Shaping a Minibinder for a Diguanylate Cyclase

A methionine stands out on a helix near the start of the target chain, offering a flexible, oily side chain for a binder to close around. The target is a diguanylate cyclase from Pseudomonadota, possibly a single domain of it, and the binder is a 63-residue helical miniprotein. All structures and effects described here are predictions from a model, and none has been checked by experiment.

Target sequence: MQGDWPAAEASVRRMIEVALLAEHEQVARTGHMLASGILDAQGRSREARSCRLERLSLEDPLTGLPNRRHFERELASLLRPGQQLAEPLSIALIDVDRFKEINDLHSHVLGDRVLKALAGLIGTQVRQGGLPARLGGDEFVVLFRRAGVGVAAAACERLKAAVSRYPWHELVPGMAVTVSIGLAESTAGDTIESLLRRSDDDMYRAKASRG

Starting binder: MPPFDDFERRARRLRPKSPTARELRSLLWRLYRALRRLAERGRLGFALFYFFRFFRDYERRNS

In silico complex, binder last:
């Protein structure tokens, strides 16, 4: 039992190393997110045993949005096992198209400025009824309480329009930034993983159809 | 649970061709076993989500 956390951490650490040696950057980035998720889950287990006070940051240091831990806590409270939701909830998973190219062509400093600008747009566009968060890297999520997928989609279309109108060219001449969004509405029995997976599948299909 | 059964079926079918791919497959199985036991005791949340995403990305490169 206690050995499972160290074994999981050791395994993921080596997986990241192997992916980097093979120059599989996206696989390595997913590995880092996985490692962070394992540490968060381990921290929740320790808190349950110790009645630990909430001292961990709930904000993303780059953007000031809620972080993944904050989003996970809020979503978990809404998806309590055995409970029938009185009203639907939805999530939107958001990533920056071709973010690697932005970093490679211009710099990580410019990439960080793009993420900060996007965070501001997300925060503004979903303030009334959504909880935005940054998951890490170029990924963001919004929790829409009491919103079916149709309401969430309308909010996401407004966000895409706002991103399109943002003066990216003032950061770099000729620059344009777009995002991909995957949506999922909650269903009975959803876990955090299952709801996220459906939103991720939706985003993947949208990217594939643009070919 | 459906996502665990699906992983097990797909992971058993893979035939990795490089030392790197074989090492990752072995590590995926070790991590999977730890995560499955841990899932019996509490929510893994994003850990489980990113584990299955990692596997999907690995699978694509080895299919």
């Amino acid at each position: 039992m206690q050995g499972d956390w160290p074994a999981a951490e050791a395994s993921v650490r080596r997986m990241i190393e192997v992916a980097l040696l093979a120059e599989h950057e996206q696989v390595a980035r997913t590995g880092h997110m996985l490692a962070s998720g394992i540490l968060d889950a381990q921290g929740r287990s320790r808190e349950a045993r110790s009645c630990r006070l909430e001292r961990l940051s709930l904000e993303d240091p780059l953007t000031g949005l809620p972080n993944r831990r904050h989003f996970e806590r809020e979503l978990a409270s809404l998806l309590r096992p055995g409970q029938q939701l009185a009203e639907p909830l939805s999530i939107a998973l958001i990533d920056v198209d071709r973010f690697k190219e932005i970093n490679d062509l211009h710099s990580h400093v410019l990439g960080d400025r793009v993420l900060k600008a996007l965070a501001g747009l997300i925060g503004t566009q979903v303030r009334q009824g959504g909880l935005p968060a940054r998951l890490g890297g170029d990924e963001f999520v919004v929790l829409f309480r009491r919103a079916g997928v149709g309401v969430a989609a309308a909010a996401c279309e407004r966000l895409k329009a706002a991103v399109s109108r943002y003066p990216w060219h003032e950061l770099v001449p000729g620059m344009a930034v777009t995002v991909s969004i995957g949506l999922a509405e909650s269903t009975a029995g959803d876990t955090i993983e299952s709801l996220l997976r459906r939103s991720d599948d939706d985003m993947y299909r949208a990217k594939a159809s643009r070919g | 649970m459906p996502p665990f059964d699906d992983f097990e079926r797909r992971a058993r079918r893979l035939r990795p061709k490089s030392p790197t791919a074989r090492e990752l497959r072995s590590l995926l199985w070790r991590l999977y076993r730890a995560l499955r036991r841990l899932a019996e005791r509490g929510r893994l949340g994003f850990a489980l989500f990113y584990f299955f995403r990692f596997f999907r990305d690995y699978e694509r490169r080895n299919s």

The binder's second helix surrounds that methionine, target M15, with leucines, while its third helix lays aromatic rings and arginines across the neighboring surface. Each step makes swaps in the template, the best binder so far.

Step 1 is T20Q/A34T, in the second helix. T20 rests on target V18, and A34 only grazes target D4 and A8. The pair is predicted to be helpful and enters the template. Q20 also reaches target A22, and T34 settles against D4 and A8. Both larger side chains may fill spare room, though neither is tested alone.

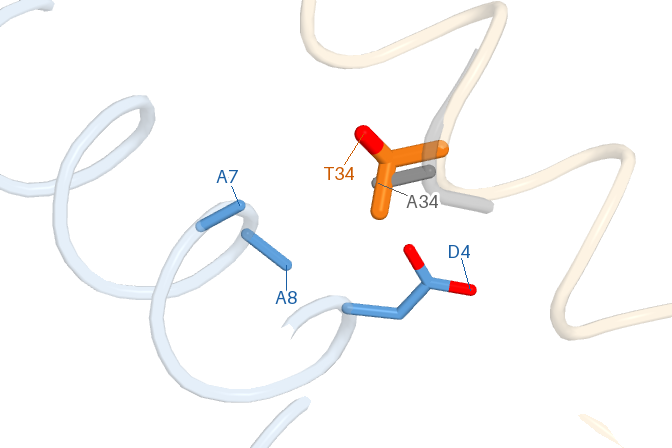
A34T beside target D4, A7 and A8, with the old side chain gray, the new one orange and target residues blue. In every panel, a dashed line is a polar contact in that particular model; the description keeps to bonds found in a majority of the models.

Step 2, L38A/F52R, changes a leucine lying on target D4 and W5 and a phenylalanine lying on target E193. Predicted affinity is lower. The binder shifts, A38 retains only W5, and R52 finds no lasting partner despite the nearby acid. Lost packing at either position could be responsible.

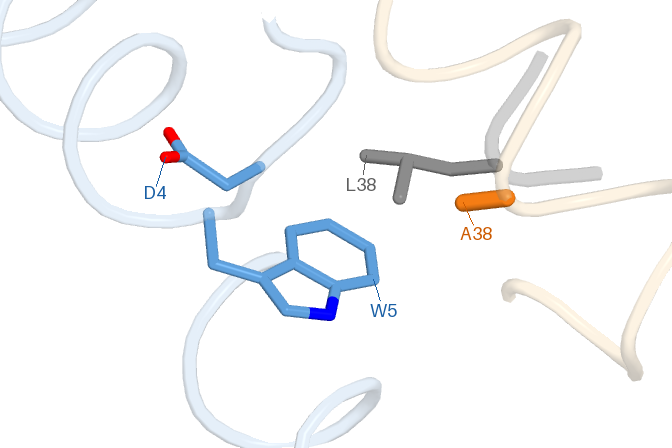
L38A with target D4 and W5.

In step 3, P3E/L31F, the first-helix proline touches target R197, and L31 nestles among target A8, S11, V12 and M15. The combination is predicted to be very harmful. E3 loses R197, while F31 adds target L34 and I38. The ring may crowd a space suited to leucine, although losing the proline could also matter.

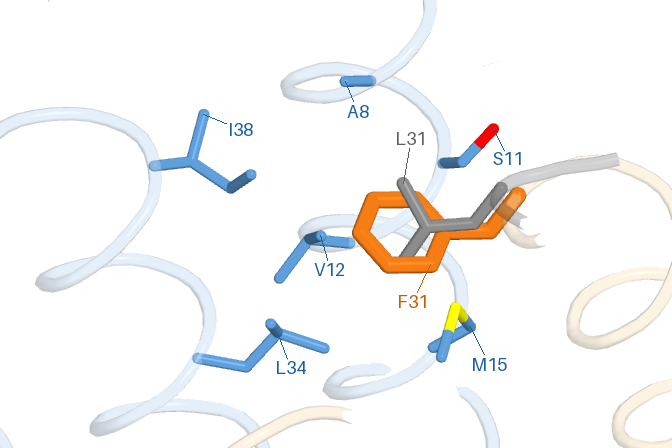
L31F among target A8, S11, V12, M15, L34 and I38.

Step 4 tries L44Q/F54W. L44, in the loop before the third helix, brushes target W5, A41, R44 and E72, while F54 fits against target M15, V27, T30 and G31. Predicted affinity is far lower, and no reliable binding arrangement emerges. Tryptophan may be too bulky here, or the loop may need its leucine.

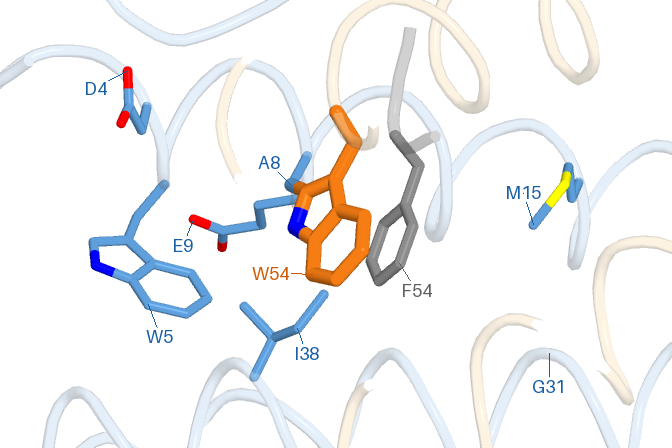
F54W, with target residues including M15, G31 and I38.

Step 5, L48M/R60Y, alters third-helix residues that touch target E193 and Y204, respectively. It is predicted to be harmless but brings no gain, so the template stands. Neither new side chain holds a steady contact, which suggests that the old contacts contribute little.

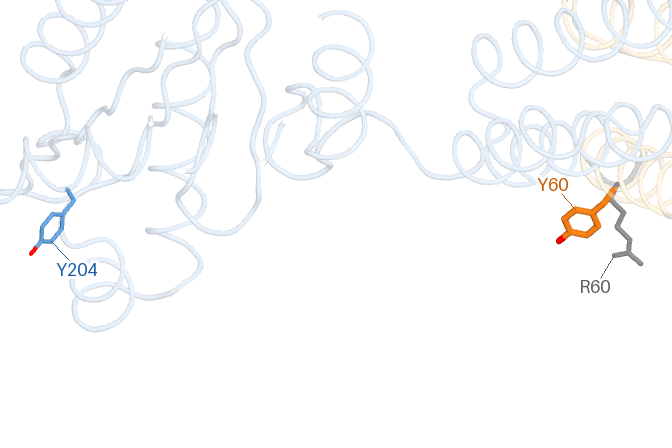
R60Y with target Y204.

Step 6 makes L44D/R60F, returning to the lightly engaged loop leucine and the arginine on target Y204. These swaps are predicted to be very harmful, leaving the binder's placement uncertain. Because position 60 has already tolerated a ring, suspicion falls on the aspartate, whose charge may suit the loop poorly.

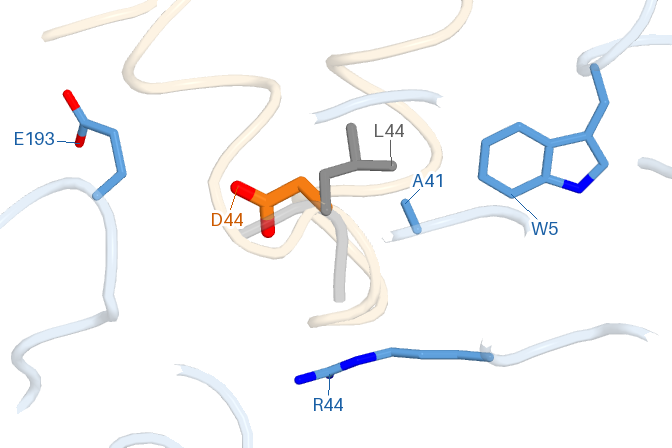
L44D with target W5, A41, R44 and E193.

Step 7 is L27I/F49Y. L27 lies against target R14 and M15, and F49 spans target L196, R197 and D200. The result is lower predicted affinity. I27 adds target S11, but Y49 keeps only L196. The hydroxyl may displace the ring, and isoleucine, branched close to the backbone, may fit the helix less well.

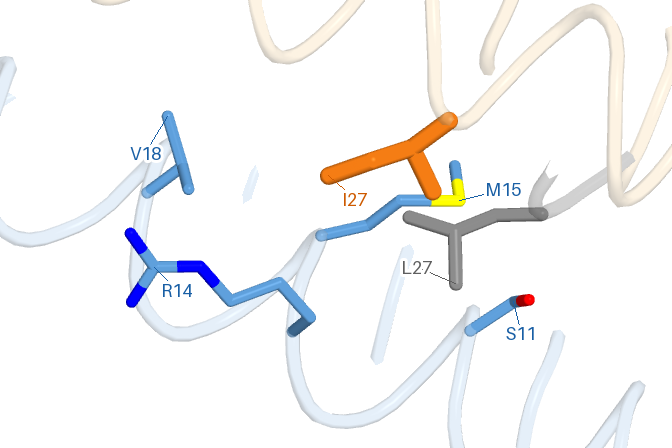
L27I beside target S11, R14, M15 and V18.

Step 8, L31Y/A47L, enlarges both the leucine beside target V12 and M15 and an alanine facing target G37 and I38. Predicted affinity is much lower, with no dependable model of the complex. Both designs with a ring at position 31 fare badly, pointing to crowding, though L47 could also be too large.

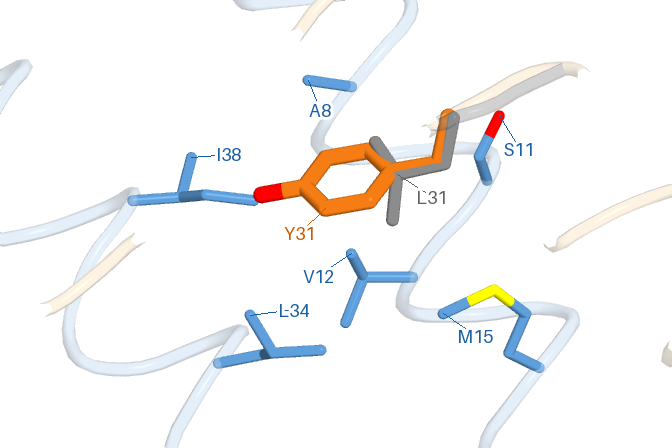
L31Y among target A8, S11, V12, M15, L34 and I38.

In step 9, E23V/R37W, both original residues form salt bridges: E23 with target R14, and R37 with target D4. The change is predicted to be strongly harmful, and the binder finds no convincing seat. Hydrophobic side chains cannot replace these charge pairs, which plausibly align the second helix.

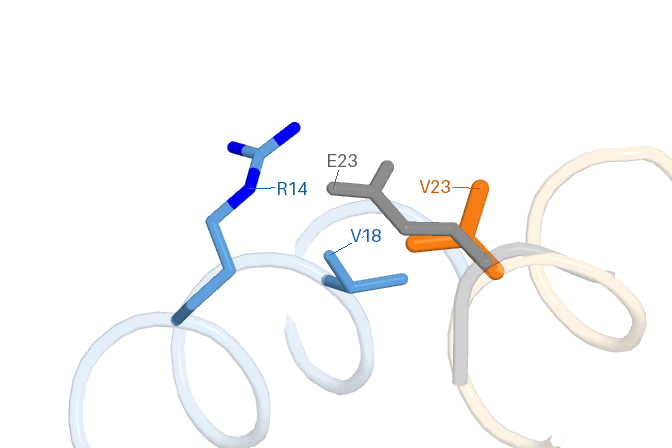
E23V with target R14 and V18.

Step 10 introduces T34N/L44Y, where T34 meets target D4 and A8 and L44 skims the surface near target W5. Predicted affinity is far lower, and the new contacts cannot be trusted. Every replacement of L44 accompanies a large loss, hinting that it supports the loop's shape, but each comes with a second swap.

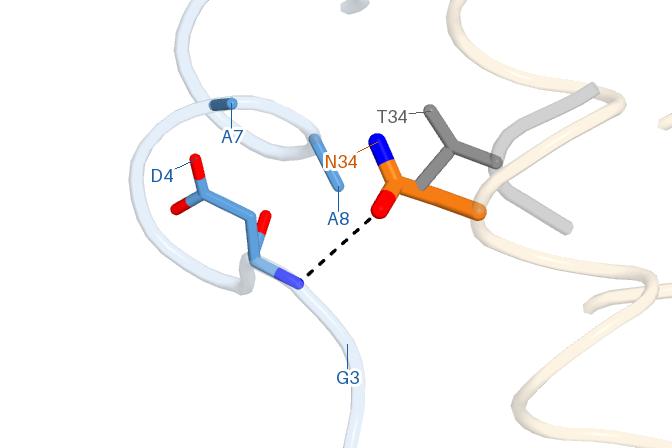
T34N with target G3, D4, A7 and A8.

Step 11 is Q20E/L24K. Q20 touches target V18 and A22, and L24 covers target M15 and V18. The pair is predicted to be very harmful and yields no well-defined complex. A likely reason is the cost of stripping water from charged groups to press them onto a nonpolar patch.

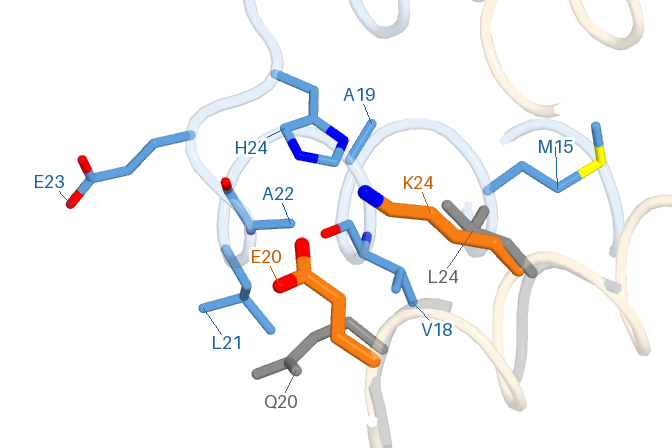
Q20E/L24K laid onto the template's pose, near target M15, V18, A19 and A22.

Step 12, F54P/R56F, replaces the ring beside target M15 and G31 and an arginine that pairs with target D200 and hydrogen-bonds to target Y204. Predicted affinity is much lower. The binder moves, P54 barely reaches target T30, and F56 has no stable partner. Proline probably distorts the helix as well as vacating the ring's space, and the lost salt bridge may add to the cost.

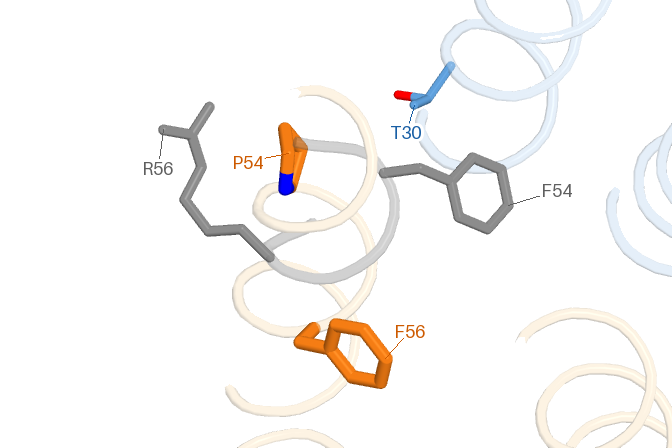
F54P/R56F near target T30, with the old binder laid onto the new pose.

Step 13 tries L27V/R61T, at the leucine on target R14 and M15 and the arginine on target H24. It is predicted to be harmful. T61 keeps H24 and V27 adds target S11, but binder L28 loses M15. As with isoleucine, branching near the backbone at position 27 may disturb the packing, though T61 may share the blame.

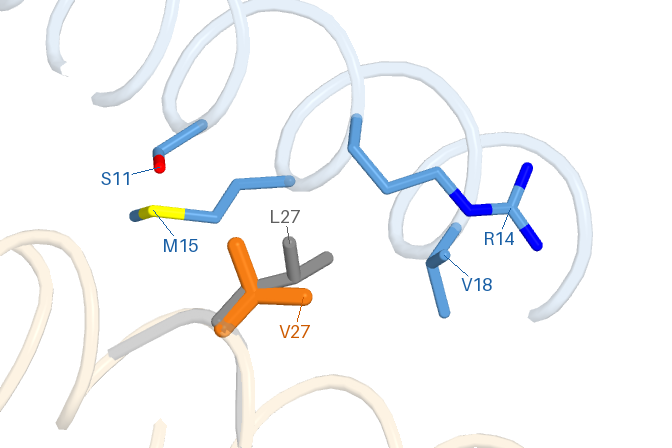
L27V beside target S11, R14, M15 and V18.

Step 14 is A47V/Y58F. A47 faces target G37 and I38, while Y58 just brushes target V27. Predicted affinity is higher, and both swaps join the template. The new residues keep the same neighbors, binder R41 gains a salt bridge to target D4, and binder F46 reaches target I192. Valine may fill the hollow over the glycine more snugly, though removing the tyrosine hydroxyl could contribute.

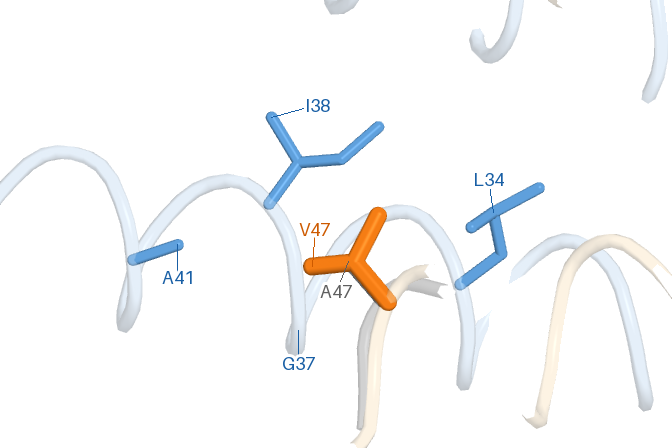
A47V with target L34, G37, I38 and A41.

In step 15, Y32G/R61I, the tyrosine has no regular target contact, and R61 leans on and hydrogen-bonds to target H24. The swaps are predicted to be helpful and are carried forward. I61 stays against H24, and binder R56 gains a salt bridge to target D201. Isoleucine may offer the histidine ring a better nonpolar surface; the contacts do not explain any effect of G32.

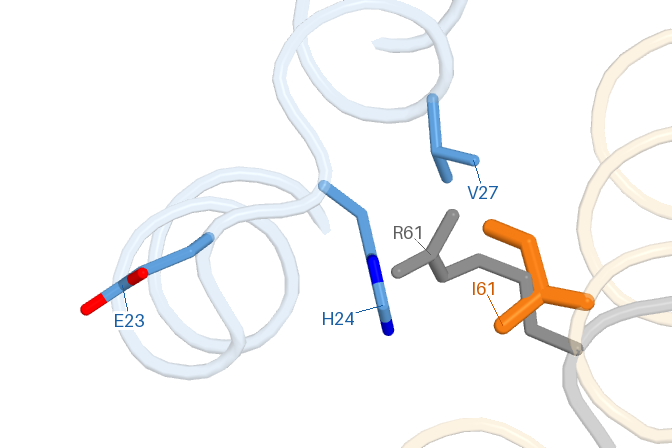
R61I beside target E23, H24 and V27.

Step 16 makes R43D/D57F. Loop residue R43 hydrogen-bonds to the backbone of target A76, and D57 lightly touches target Q26, V27 and T30. Predicted affinity is far lower. D43 loses the hydrogen bond, F57 presses on Q26 and T30, and binder F49 lets go of target R197. Either swap could be responsible.

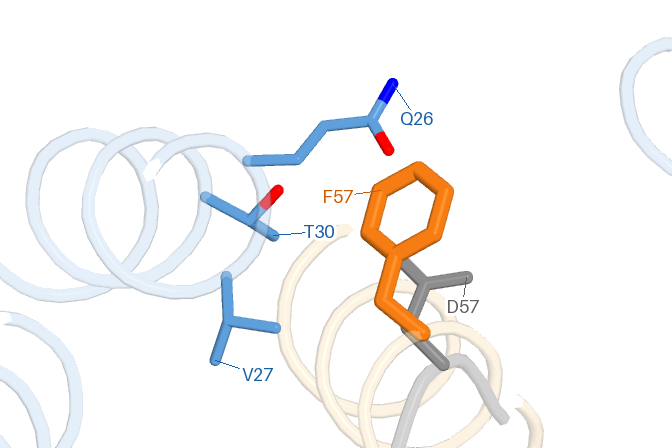
D57F with target Q26, V27 and T30.

Step 17, S26A/D57F, replaces the same aspartate near target T30, together with a serine that has no steady target partner. This too is predicted to be very harmful. A26 remains unengaged and F57 again meets Q26 and T30, while binder F49, F52 and R60 lose target R197, E193 and Y204, respectively. The shared D57F is the likelier cause, perhaps because its ring levers the third helix away.

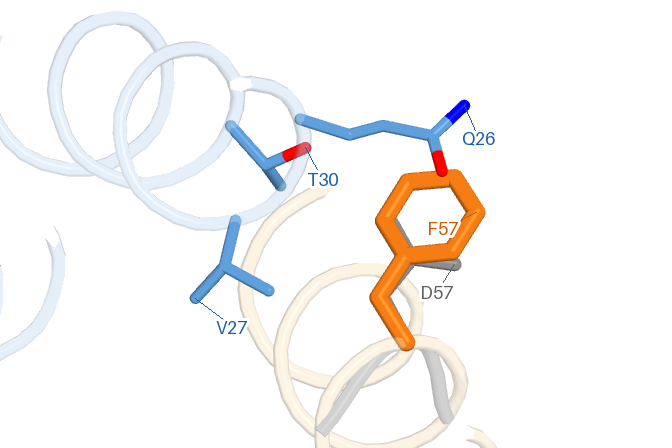
D57F beside target Q26, V27 and T30.

The best design is the template from step 15, carrying T20Q/Y32G/A34T/A47V/Y58F/R61I. Its predicted affinity is far higher than that of the starting binder, and its interface is modelled with confidence.

Final binder: MPPFDDFERRARRLRPKSPQARELRSLLWRLGRTLRRLAERGRLGFVLFYFFRFFRDFERINS

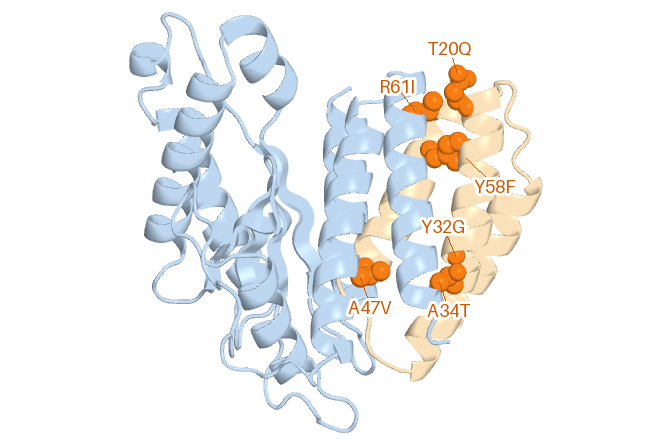
The final complex, with the target pale blue, the binder pale orange and side chains that differ from the start as orange spheres.

Against this target, the predictions favor a nonpolar core bordered by charge pairs, although paired swaps leave individual contributions uncertain. On the binder's second helix, that means leucines at 24, 27, 28 and 31 around target M15, L38 on target W5, and neutral Q20 and T34, with E23 and R37 pairing with target R14 and D4. On the third helix, F46, F49, Y50, F51 and F54 supply aromatic packing, a compact valine suits 47, and isoleucine suits 61. Binder R53 and R56 meet the target's acidic E139, D200 and D201.

The predictions also favor keeping binder L44, while positions 48 and 60 appear more tolerant. They argue against charges at 20 and 24, valine or isoleucine at 27, rings at 31 or 57, proline or tryptophan at 54, and trading salt bridges for hydrophobic side chains.